Client: The target is the putative monooxygenase YcnE, or possibly one domain of it: MIKIVAKNTVKEGKKEELLLLIKELVDKSRAEEGNISYDLCEDINDSNVLTFIEEWKDQDAIDKHNATEHFTRLVPKIGALTIAEGSEIRLYTKVL

The starting antibody Fv, numbered sequentially along each chain, is: VH: EVQLVESGGGLVKPGGSLKLSCTASGFPFDLFRMSWVRQTPEKRLEWVAFIRSSGDETYYPDTVKGRFTISRDNAENTLYLQMSSLKSEDTAIYYCARGFLSNLEYWGLGTTLTVSS VL: DIQMTQSPSSLSASLGGRVTITCKASQDVIIFLAWYQHKPGKGPRLLIHYIKFRAPGIPSRFSGSGSGRDYSFSISNLEPEDVATYYCLQGRGPMSFGAGTKLELK

Co-folded model of the target and the binder:
Amino acid sequence: MIKIVAKNTVKEGKKEELLLLIKELVDKSRAEEGNISYDLCEDINDSNVLTFIEEWKDQDAIDKHNATEHFTRLVPKIGALTIAEGSEIRLYTKVL
Amino acid sequence: EVQLVESGGGLVKPGGSLKLSCTASGFPFDLFRMSWVRQTPEKRLEWVAFIRSSGDETYYPDTVKGRFTISRDNAENTLYLQMSSLKSEDTAIYYCARGFLSNLEYWGLGTTLTVSS
Amino acid sequence: DIQMTQSPSSLSASLGGRVTITCKASQDVIIFLAWYQHKPGKGPRLLIHYIKFRAPGIPSRFSGSGSGRDYSFSISNLEPEDVATYYCLQGRGPMSFGAGTKLELK
Repeated sequence: MIKIVAKNTVKEGKKEELLLLIKELVDKSRAEEGNISYDLCEDINDSNVLTFIEEWKDQDAIDKHNATEHFTRLVPKIGALTIAEGSEIRLYTKVL
Repeated sequence: EVQLVESGGGLVKPGGSLKLSCTASGFPFDLFRMSWVRQTPEKRLEWVAFIRSSGDETYYPDTVKGRFTISRDNAENTLYLQMSSLKSEDTAIYYCARGFLSNLEYWGLGTTLTVSS
Repeated sequence: DIQMTQSPSSLSASLGGRVTITCKASQDVIIFLAWYQHKPGKGPRLLIHYIKFRAPGIPSRFSGSGSGRDYSFSISNLEPEDVATYYCLQGRGPMSFGAGTKLELK
């Protein structure tokens, strides 16, 4: 089980457009066999900070996810609506 | 702290064989895919072998396919690279690297292979 | 297979300055683009992955950008410790690296 935390900051004025793309990404990612959970979360203190919190069965499941049509089409479009400043991706294995 | 320590490099004649080892610590080794990457004398980095976390699937570029075998012992936290039919073009520093997705997040210090007559 | 064309092959710059290194991929690499720093006697160090995301502990003076086939990496406020060779890596297909850029201080 592998957890991904991907923090993104939306470009000024682009949040509604971004959320439409993310809605499709979330729905299709949740349908993947190896997906345990796939959520978009908003930072309590900064509504422009949107964080993906995902859980996957294993690394193979994530590799398959990265190769999907919805990932390869949507993730670049989402990236174009976010800024690099403050962005972070961290990966975790569960200990407890 | 993640640590990767390569060993087993040396001087080998063309056509010879050598086995490299990499001892891993500081992370759950059996959850991560592993790679070997080499740096040539020209300072180019070349991916050499990749193995999935369970060890059942391995991948190689055409330049080494059939000559190199990557393997792992998850009980001993050790990665291996068996090299045979060595050529002068295989002269390089060989790095053990922990892969996750498309990234090589942690690398060892390397072990040097010289293939020379 | 995807080839990475990295330029320039070497750079010389002043302390406190800014440098930019580019990589052009033979095919779209989606988001699977990373940048590494390599110093003699050490293993390579991951600086940036997924085009623009800094690895843990990497200072904000390191940055990445790009899309499709064209990618850039920049170092601002250059420090003596930044003397190294820098490589891009694509991970969409079988992994491949750019040829490297050697950075020196004037």

Consultant: Every structure and binding effect here is computed rather than measured.

Client: VH Phe100 packs against target Ile2, Gln59, Ile62 and Leu91, and VL Phe53 against target Ser87, Glu88 and Ile89. How would binding shift with VH Phe100Trp/VL Phe53Tyr?

Consultant: It is predicted to weaken, and no reliable bound arrangement emerges. Tryptophan may be too bulky for this largely hydrophobic patch, though the pairing leaves the cause open.

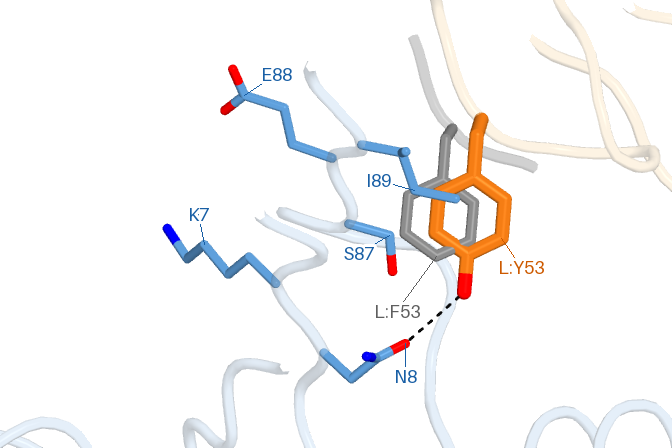
VL Phe53Tyr near target Asn8, Ser87, Glu88 and Ile89, with the old side chain gray, the new orange and the target blue. These views use one predicted model apiece and draw its polar contacts as dashes; the text follows the consensus of the predictions, so the two can differ.

Client: VH Pro28 rests on target Thr93, and VH Leu31 grazes target Gln59 and Thr93. VL Ile31 meets target Phe71 and Val75, and VL Phe32 target Asn66 and Phe71. Is VH Pro28Thr/VH Leu31Val/VL Ile31Leu/VL Phe32Gln stronger, weaker or unchanged?

Consultant: A much weaker binder is predicted, with no dependable placement. Removing the ring beside target Phe71 is one plausible cost.

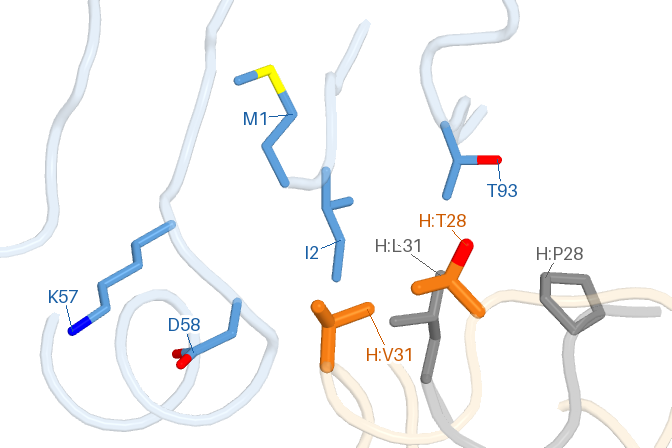
VH Pro28Thr and VH Leu31Val near target Met1, Ile2 and Thr93.

Client: VL Ile30 lies against target Thr72 and Pro76, and VH Phe100 against the target's Leu91 patch. Is VH Phe100Trp/VL Ile30Arg beneficial?

Consultant: No, it is predicted to be highly detrimental. The new contacts are uncertain, but a long, charged arginine probably suits that helix surface poorly.

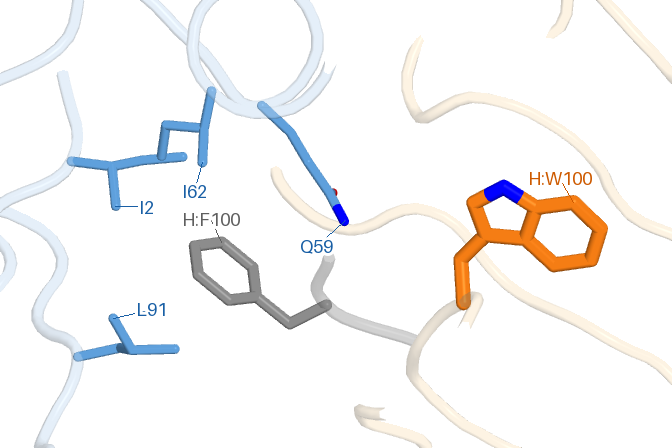
VH Phe100Trp, overlaid on the earlier pose, with target Ile2, Gln59, Ile62 and Leu91.

Client: At those same contacts, how does VH Phe100Trp/VL Ile30Val affect the bound state?

Consultant: The modelled bound state is destabilised, and its geometry is unresolved. The loss is smaller than with arginine, suggesting that VL position 30 tolerates a nonpolar side chain better.

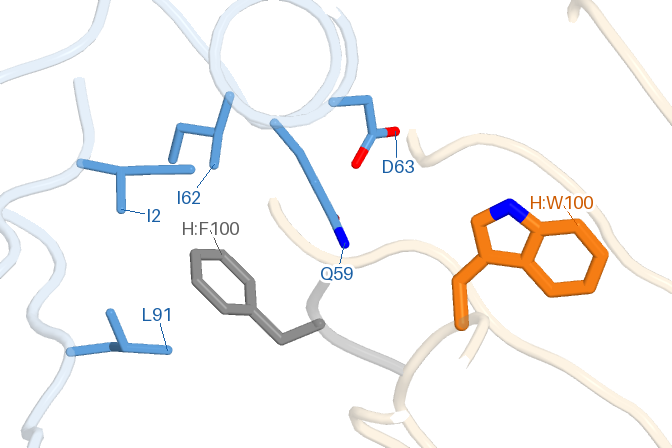
VH Phe100Trp, overlaid on the earlier pose, with target Gln59, Ile62, Asp63 and Leu91.

Client: VL Phe32 touches target Asn66 and Phe71, and VL Phe53 the target's Ser87 to Ile89. What does VL Phe32Lys/VL Phe53His do to affinity?

Consultant: It sharply reduces predicted affinity, leaving no trustworthy complex. Both replacements are more polar, which may cost hydrophobic packing.

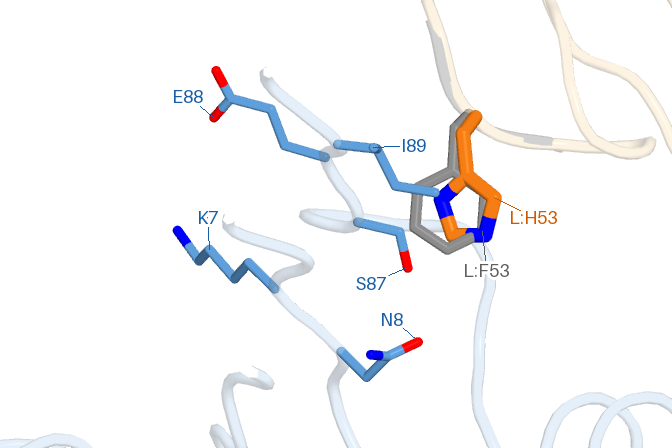
VL Phe53His, overlaid on the earlier pose, with target Ser87, Glu88 and Ile89.

Client: VL Pro56 touches target Arg90, while VH Phe100, VL Ile30 and VL Phe53 contact target Leu91, Pro76 and Ile89 respectively. Claim: VH Phe100Tyr/VL Ile30Gln/VL Phe53Met/VL Pro56Asp beats the incumbent, the best design so far. Agree?

Consultant: Disagree; it is predicted to bind far worse. Aspartate could in principle pair with target Arg90, but no credible arrangement shows that, and no single mutation can be blamed.

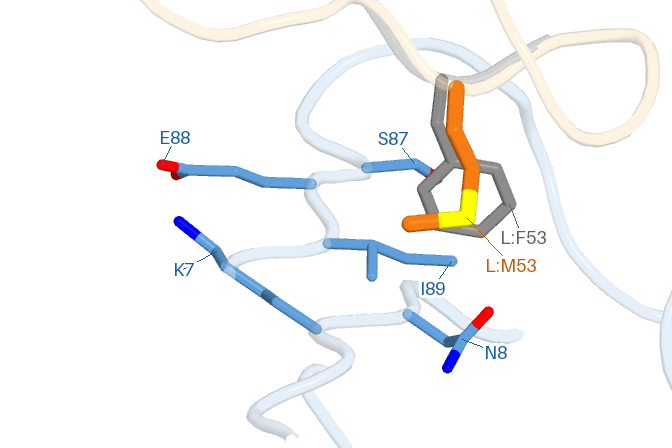
VL Phe53Met, overlaid on the earlier pose, with target Ser87, Glu88 and Ile89.

Client: VL Tyr50 leans on target Ile89, and VL Phe32 on target Asn66 and Phe71. How would binding shift with VL Phe32Gln/VL Tyr50Pro?

Consultant: It is expected to weaken greatly, and the binder's position becomes unclear. Two aromatic rings disappear, and proline may also distort the loop.

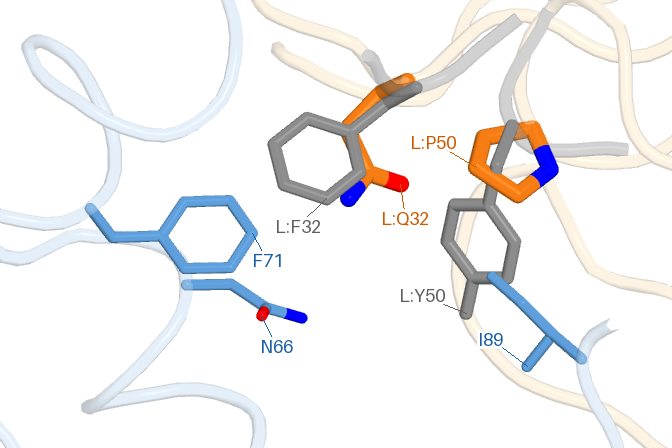
VL Phe32Gln and VL Tyr50Pro, overlaid on the earlier pose, with target Asn66, Phe71 and Ile89.

Client: VH Arg33 forms a salt bridge with target Asp63, plus packing and a backbone hydrogen bond with target Gln59. VL Ile31 touches target Phe71 and Val75. Where does VH Arg33Tyr/VL Ile31Arg fall: stronger, weaker or unchanged?

Consultant: Weaker, by prediction, without a convincing pose. The pair removes a charge facing an acid and adds one facing hydrophobic residues; either could hurt.

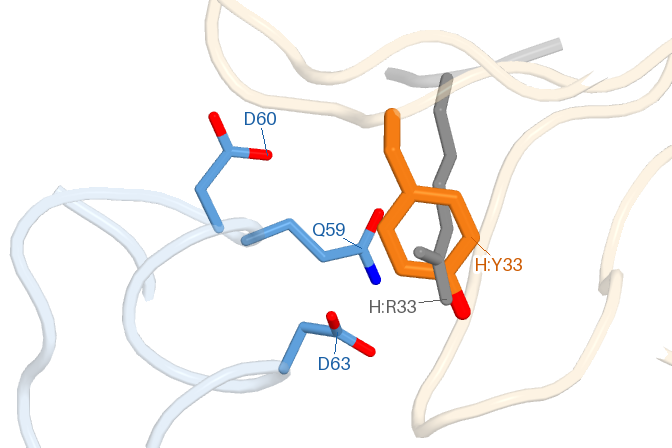
VH Arg33Tyr near target Gln59, Asp60 and Asp63.

Client: VH Phe100 reaches target Ile2, Gln59, Ile62 and Leu91, and VL Phe32 target Asn66 and Phe71. Is VH Phe100Met/VL Phe32Tyr beneficial?

Consultant: No, it is predicted to be about neutral, so the incumbent stays. The methionine retains only target Leu91, and VH Leu101 loses target Ile62. The tyrosine keeps its packing and hydrogen-bonds to the backbone of target Asn66, while VH Leu31 gains a backbone bond to target Gln59. Gains and losses may cancel.

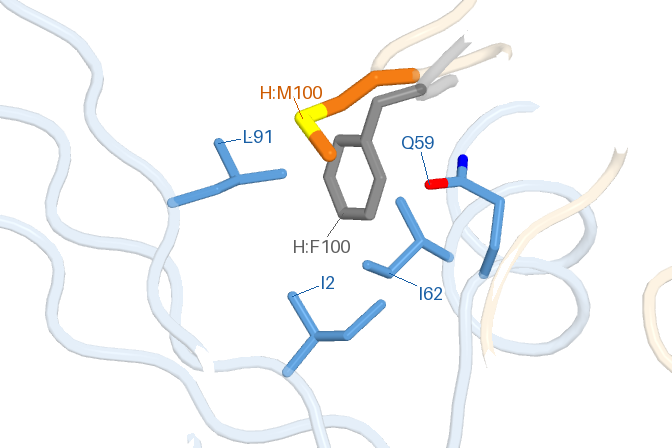
VH Phe100Met near target Ile2, Gln59, Ile62 and Leu91.

Client: VL Lys52 hydrogen-bonds to target Gly79 and Thr82 and touches target Ala84. VL Ile30, Ile31 and Phe53 contact target Pro76, Val75 and Ile89 respectively. How does VL Ile30Leu/VL Ile31Leu/VL Lys52Arg/VL Phe53Tyr affect the bound state?

Consultant: It is strongly destabilised in the prediction. These mutations look conservative, and no reliable contacts explain the drop. Leucine branches differently from isoleucine, so shape may matter.

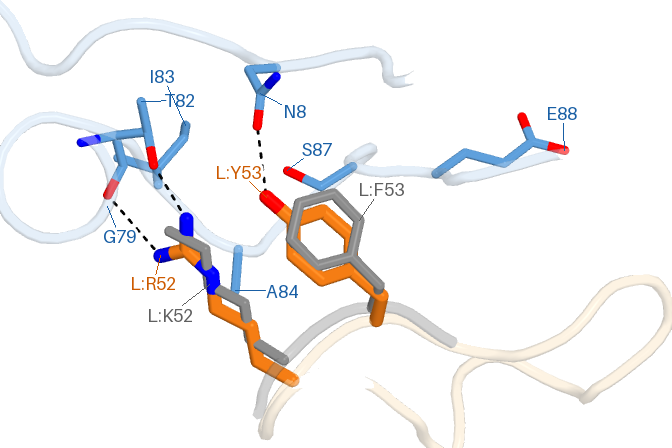
VL Lys52Arg and VL Phe53Tyr near target Asn8, Gly79, Thr82, Ala84 and Ser87.

Client: VL Ile30 covers target Thr72 and Pro76, and VL Phe53 target Ser87 to Ile89. What does VL Ile30Leu/VL Phe53Ser do to affinity?

Consultant: It reduces computed affinity greatly, with no settled binding mode. Serine is probably too small to cover that strand, and the leucine may contribute.

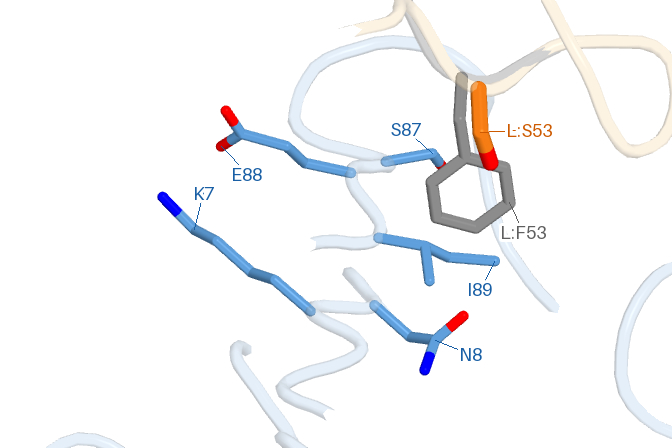
VL Phe53Ser near target Ser87, Glu88 and Ile89.

Client: VL Ile31 sits on target Phe71 and Val75, and VL Lys52 bonds to target Gly79 and Thr82. Claim: VL Ile31Trp/VL Lys52Arg beats the incumbent. Agree?

Consultant: Agree, it is predicted to bind far better, and both mutations carry forward. The tryptophan touches only target Val75. The arginine hydrogen-bonds to target Asn8 and Thr82 and still packs on target Ala84. VH Arg33 gains a salt bridge to target Asp60, although VH Phe100 loses target Ile62. Arginine's broad, hydrogen-bonding tip may suit this polar site, but it also appears in an earlier losing design, so the credit belongs to the pair.

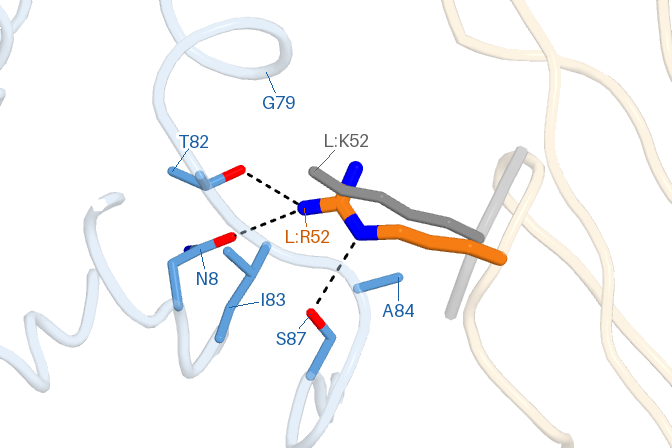
VL Lys52Arg near target Asn8, Gly79, Thr82 and Ala84.

Client: VH Arg33 now pairs with target Asp60 and Asp63. VL Ile30 touches target Phe71, Thr72 and Pro76, VL Tyr50 target Ile89, and VL Phe53 target Ser87 to Ile89. How would binding shift with VH Arg33Val/VL Ile30Leu/VL Tyr50Ile/VL Phe53Leu?

Consultant: It is predicted to weaken. The valine keeps contact with target Gln59 but forms neither salt bridge. VL Leu30 holds only target Thr72, VL Leu53 only target Ile89, and VL Ile50 scarcely reaches that residue. Lost charge pairing and thinner packing probably both count.

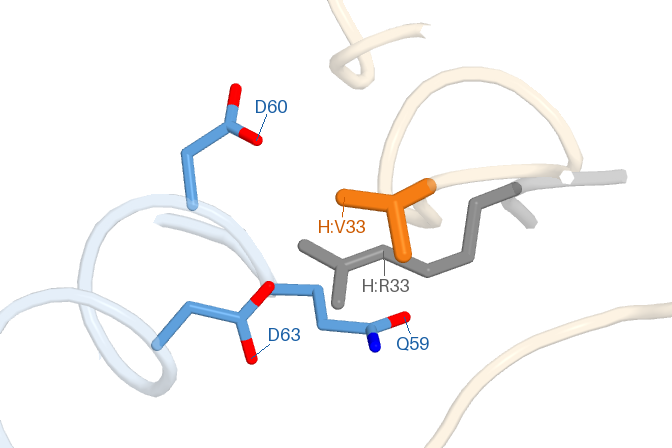
VH Arg33Val near target Gln59, Asp60 and Asp63.

Client: VH Phe100 currently contacts target Ile2, Gln59 and Leu91, and VL Trp31 target Val75. Is VH Phe100Tyr/VL Trp31Val stronger, weaker or unchanged?

Consultant: A stronger binder is predicted, and it becomes the incumbent. The tyrosine packs on target Leu91 and bonds through its backbone to target Gln59. The valine nestles against target Phe71, Val75 and Pro76, suggesting that a compact side chain fits this helix well. VH Pro28 and VH Leu31 pick up target Thr93 and Ile2 respectively, while VH Arg33 gives up target Asp60. Neither mutation is isolated.

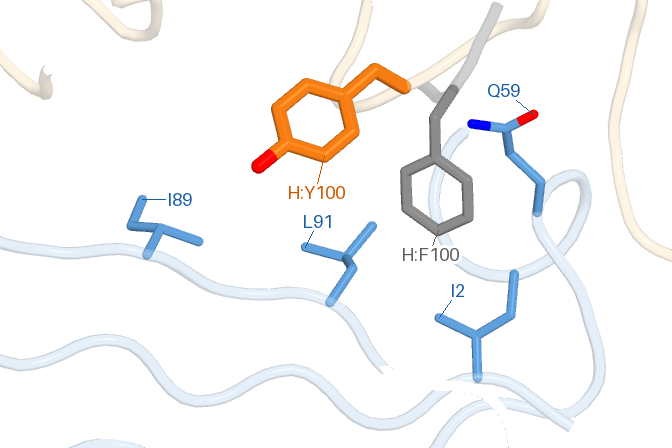
VH Phe100Tyr near target Ile2, Gln59, Ile89 and Leu91.

Client: VH Met34 has no lasting target contact, and VL Phe53 still covers target Ser87 to Ile89. Is VH Met34Ile/VL Phe53Tyr beneficial?

Consultant: No, it is predicted to make little difference, and neither mutation is kept. The isoleucine also makes no steady contact. The tyrosine preserves the packing and adds a hydrogen bond to target Asn8, but an extra bond need not pay, perhaps because it replaces bonds to water.

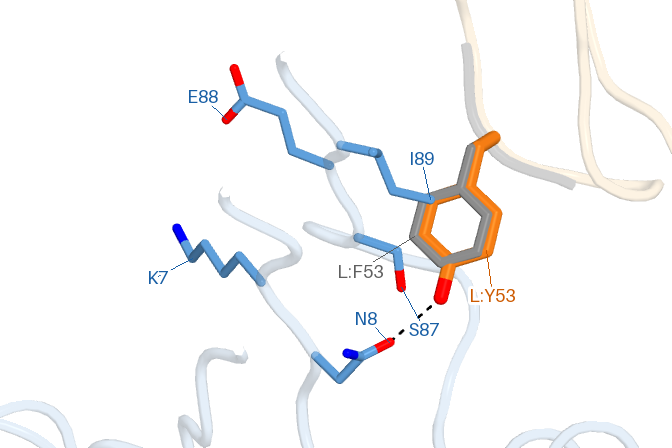
VL Phe53Tyr near target Asn8, Ser87, Glu88 and Ile89.

Client: VH Thr58, VH Asn103 and VL Ala55 lack persistent target contacts, while VL Phe53 lies on that same strand. How does VH Thr58Ser/VH Asn103Ala/VL Phe53Tyr/VL Ala55Ile affect the bound state?

Consultant: The modelled bound state is stabilised, and all four carry forward. The tyrosine again bonds to target Asn8, and VH Leu101 takes over the backbone bond to target Gln59 from VH Tyr100. Both changes also occur in the preceding neutral design, so they do not explain the gain. The other mutations make no steady contact and might act by shaping the loops.

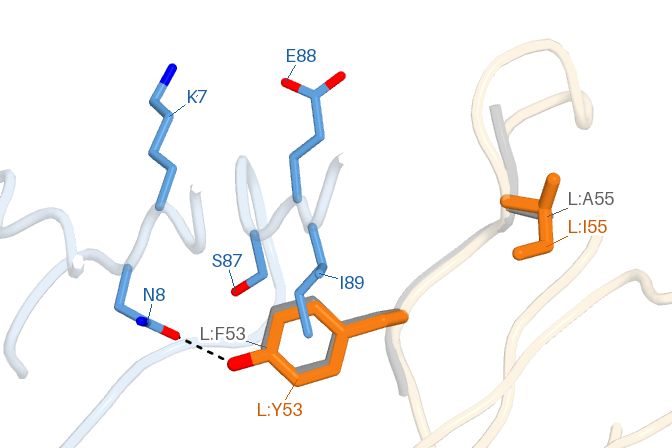
VL Phe53Tyr and VL Ala55Ile, with target Asn8, Ser87, Glu88 and Ile89.

Client: Which design is best overall?

Consultant: This last one, with a confidently modelled interface and far better predicted binding than the start. It carries VH Thr58Ser/VH Phe100Tyr/VH Asn103Ala/VL Ile31Val/VL Lys52Arg/VL Phe53Tyr/VL Ala55Ile: VH: EVQLVESGGGLVKPGGSLKLSCTASGFPFDLFRMSWVRQTPEKRLEWVAFIRSSGDESYYPDTVKGRFTISRDNAENTLYLQMSSLKSEDTAIYYCARGYLSALEYWGLGTTLTVSS VL: DIQMTQSPSSLSASLGGRVTITCKASQDVIVFLAWYQHKPGKGPRLLIHYIRYRIPGIPSRFSGSGSGRDYSFSISNLEPEDVATYYCLQGRGPMSFGAGTKLELK

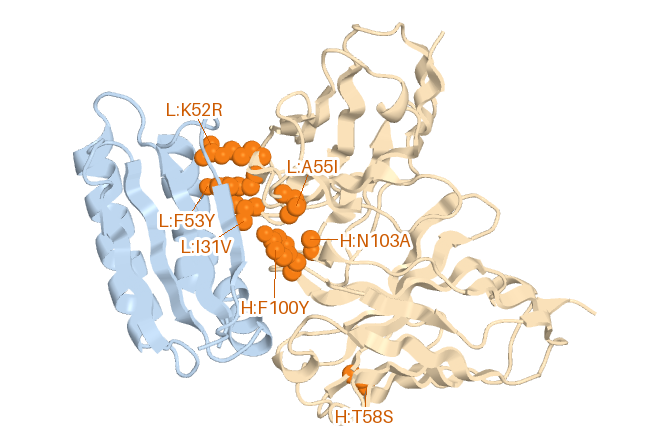
The final complex, with the target pale blue, the binder pale orange and side chains differing from the start as orange spheres.

Client: What does this target want from a binder?

Consultant: The predictions favor nonpolar cover for the target's helix from Phe71 to Pro76: isoleucine at VL 30, valine at VL 31 and an aromatic ring at VL 32. Along the target's Ser87 to Leu91, they favor tyrosine at VL 50 and phenylalanine or tyrosine at VL 53 and VH 100. They also favor arginine at VH 33, opposite target Asp63, and at VL 52, bonding around target Thr82.

They disfavor tryptophan at VH 100, replacing VL Ile30 or VH Arg33, leucine or arginine at VL 31, and removing the rings at VL 32, 50 or 53. Every design combines mutations, so each of these preferences is an inference.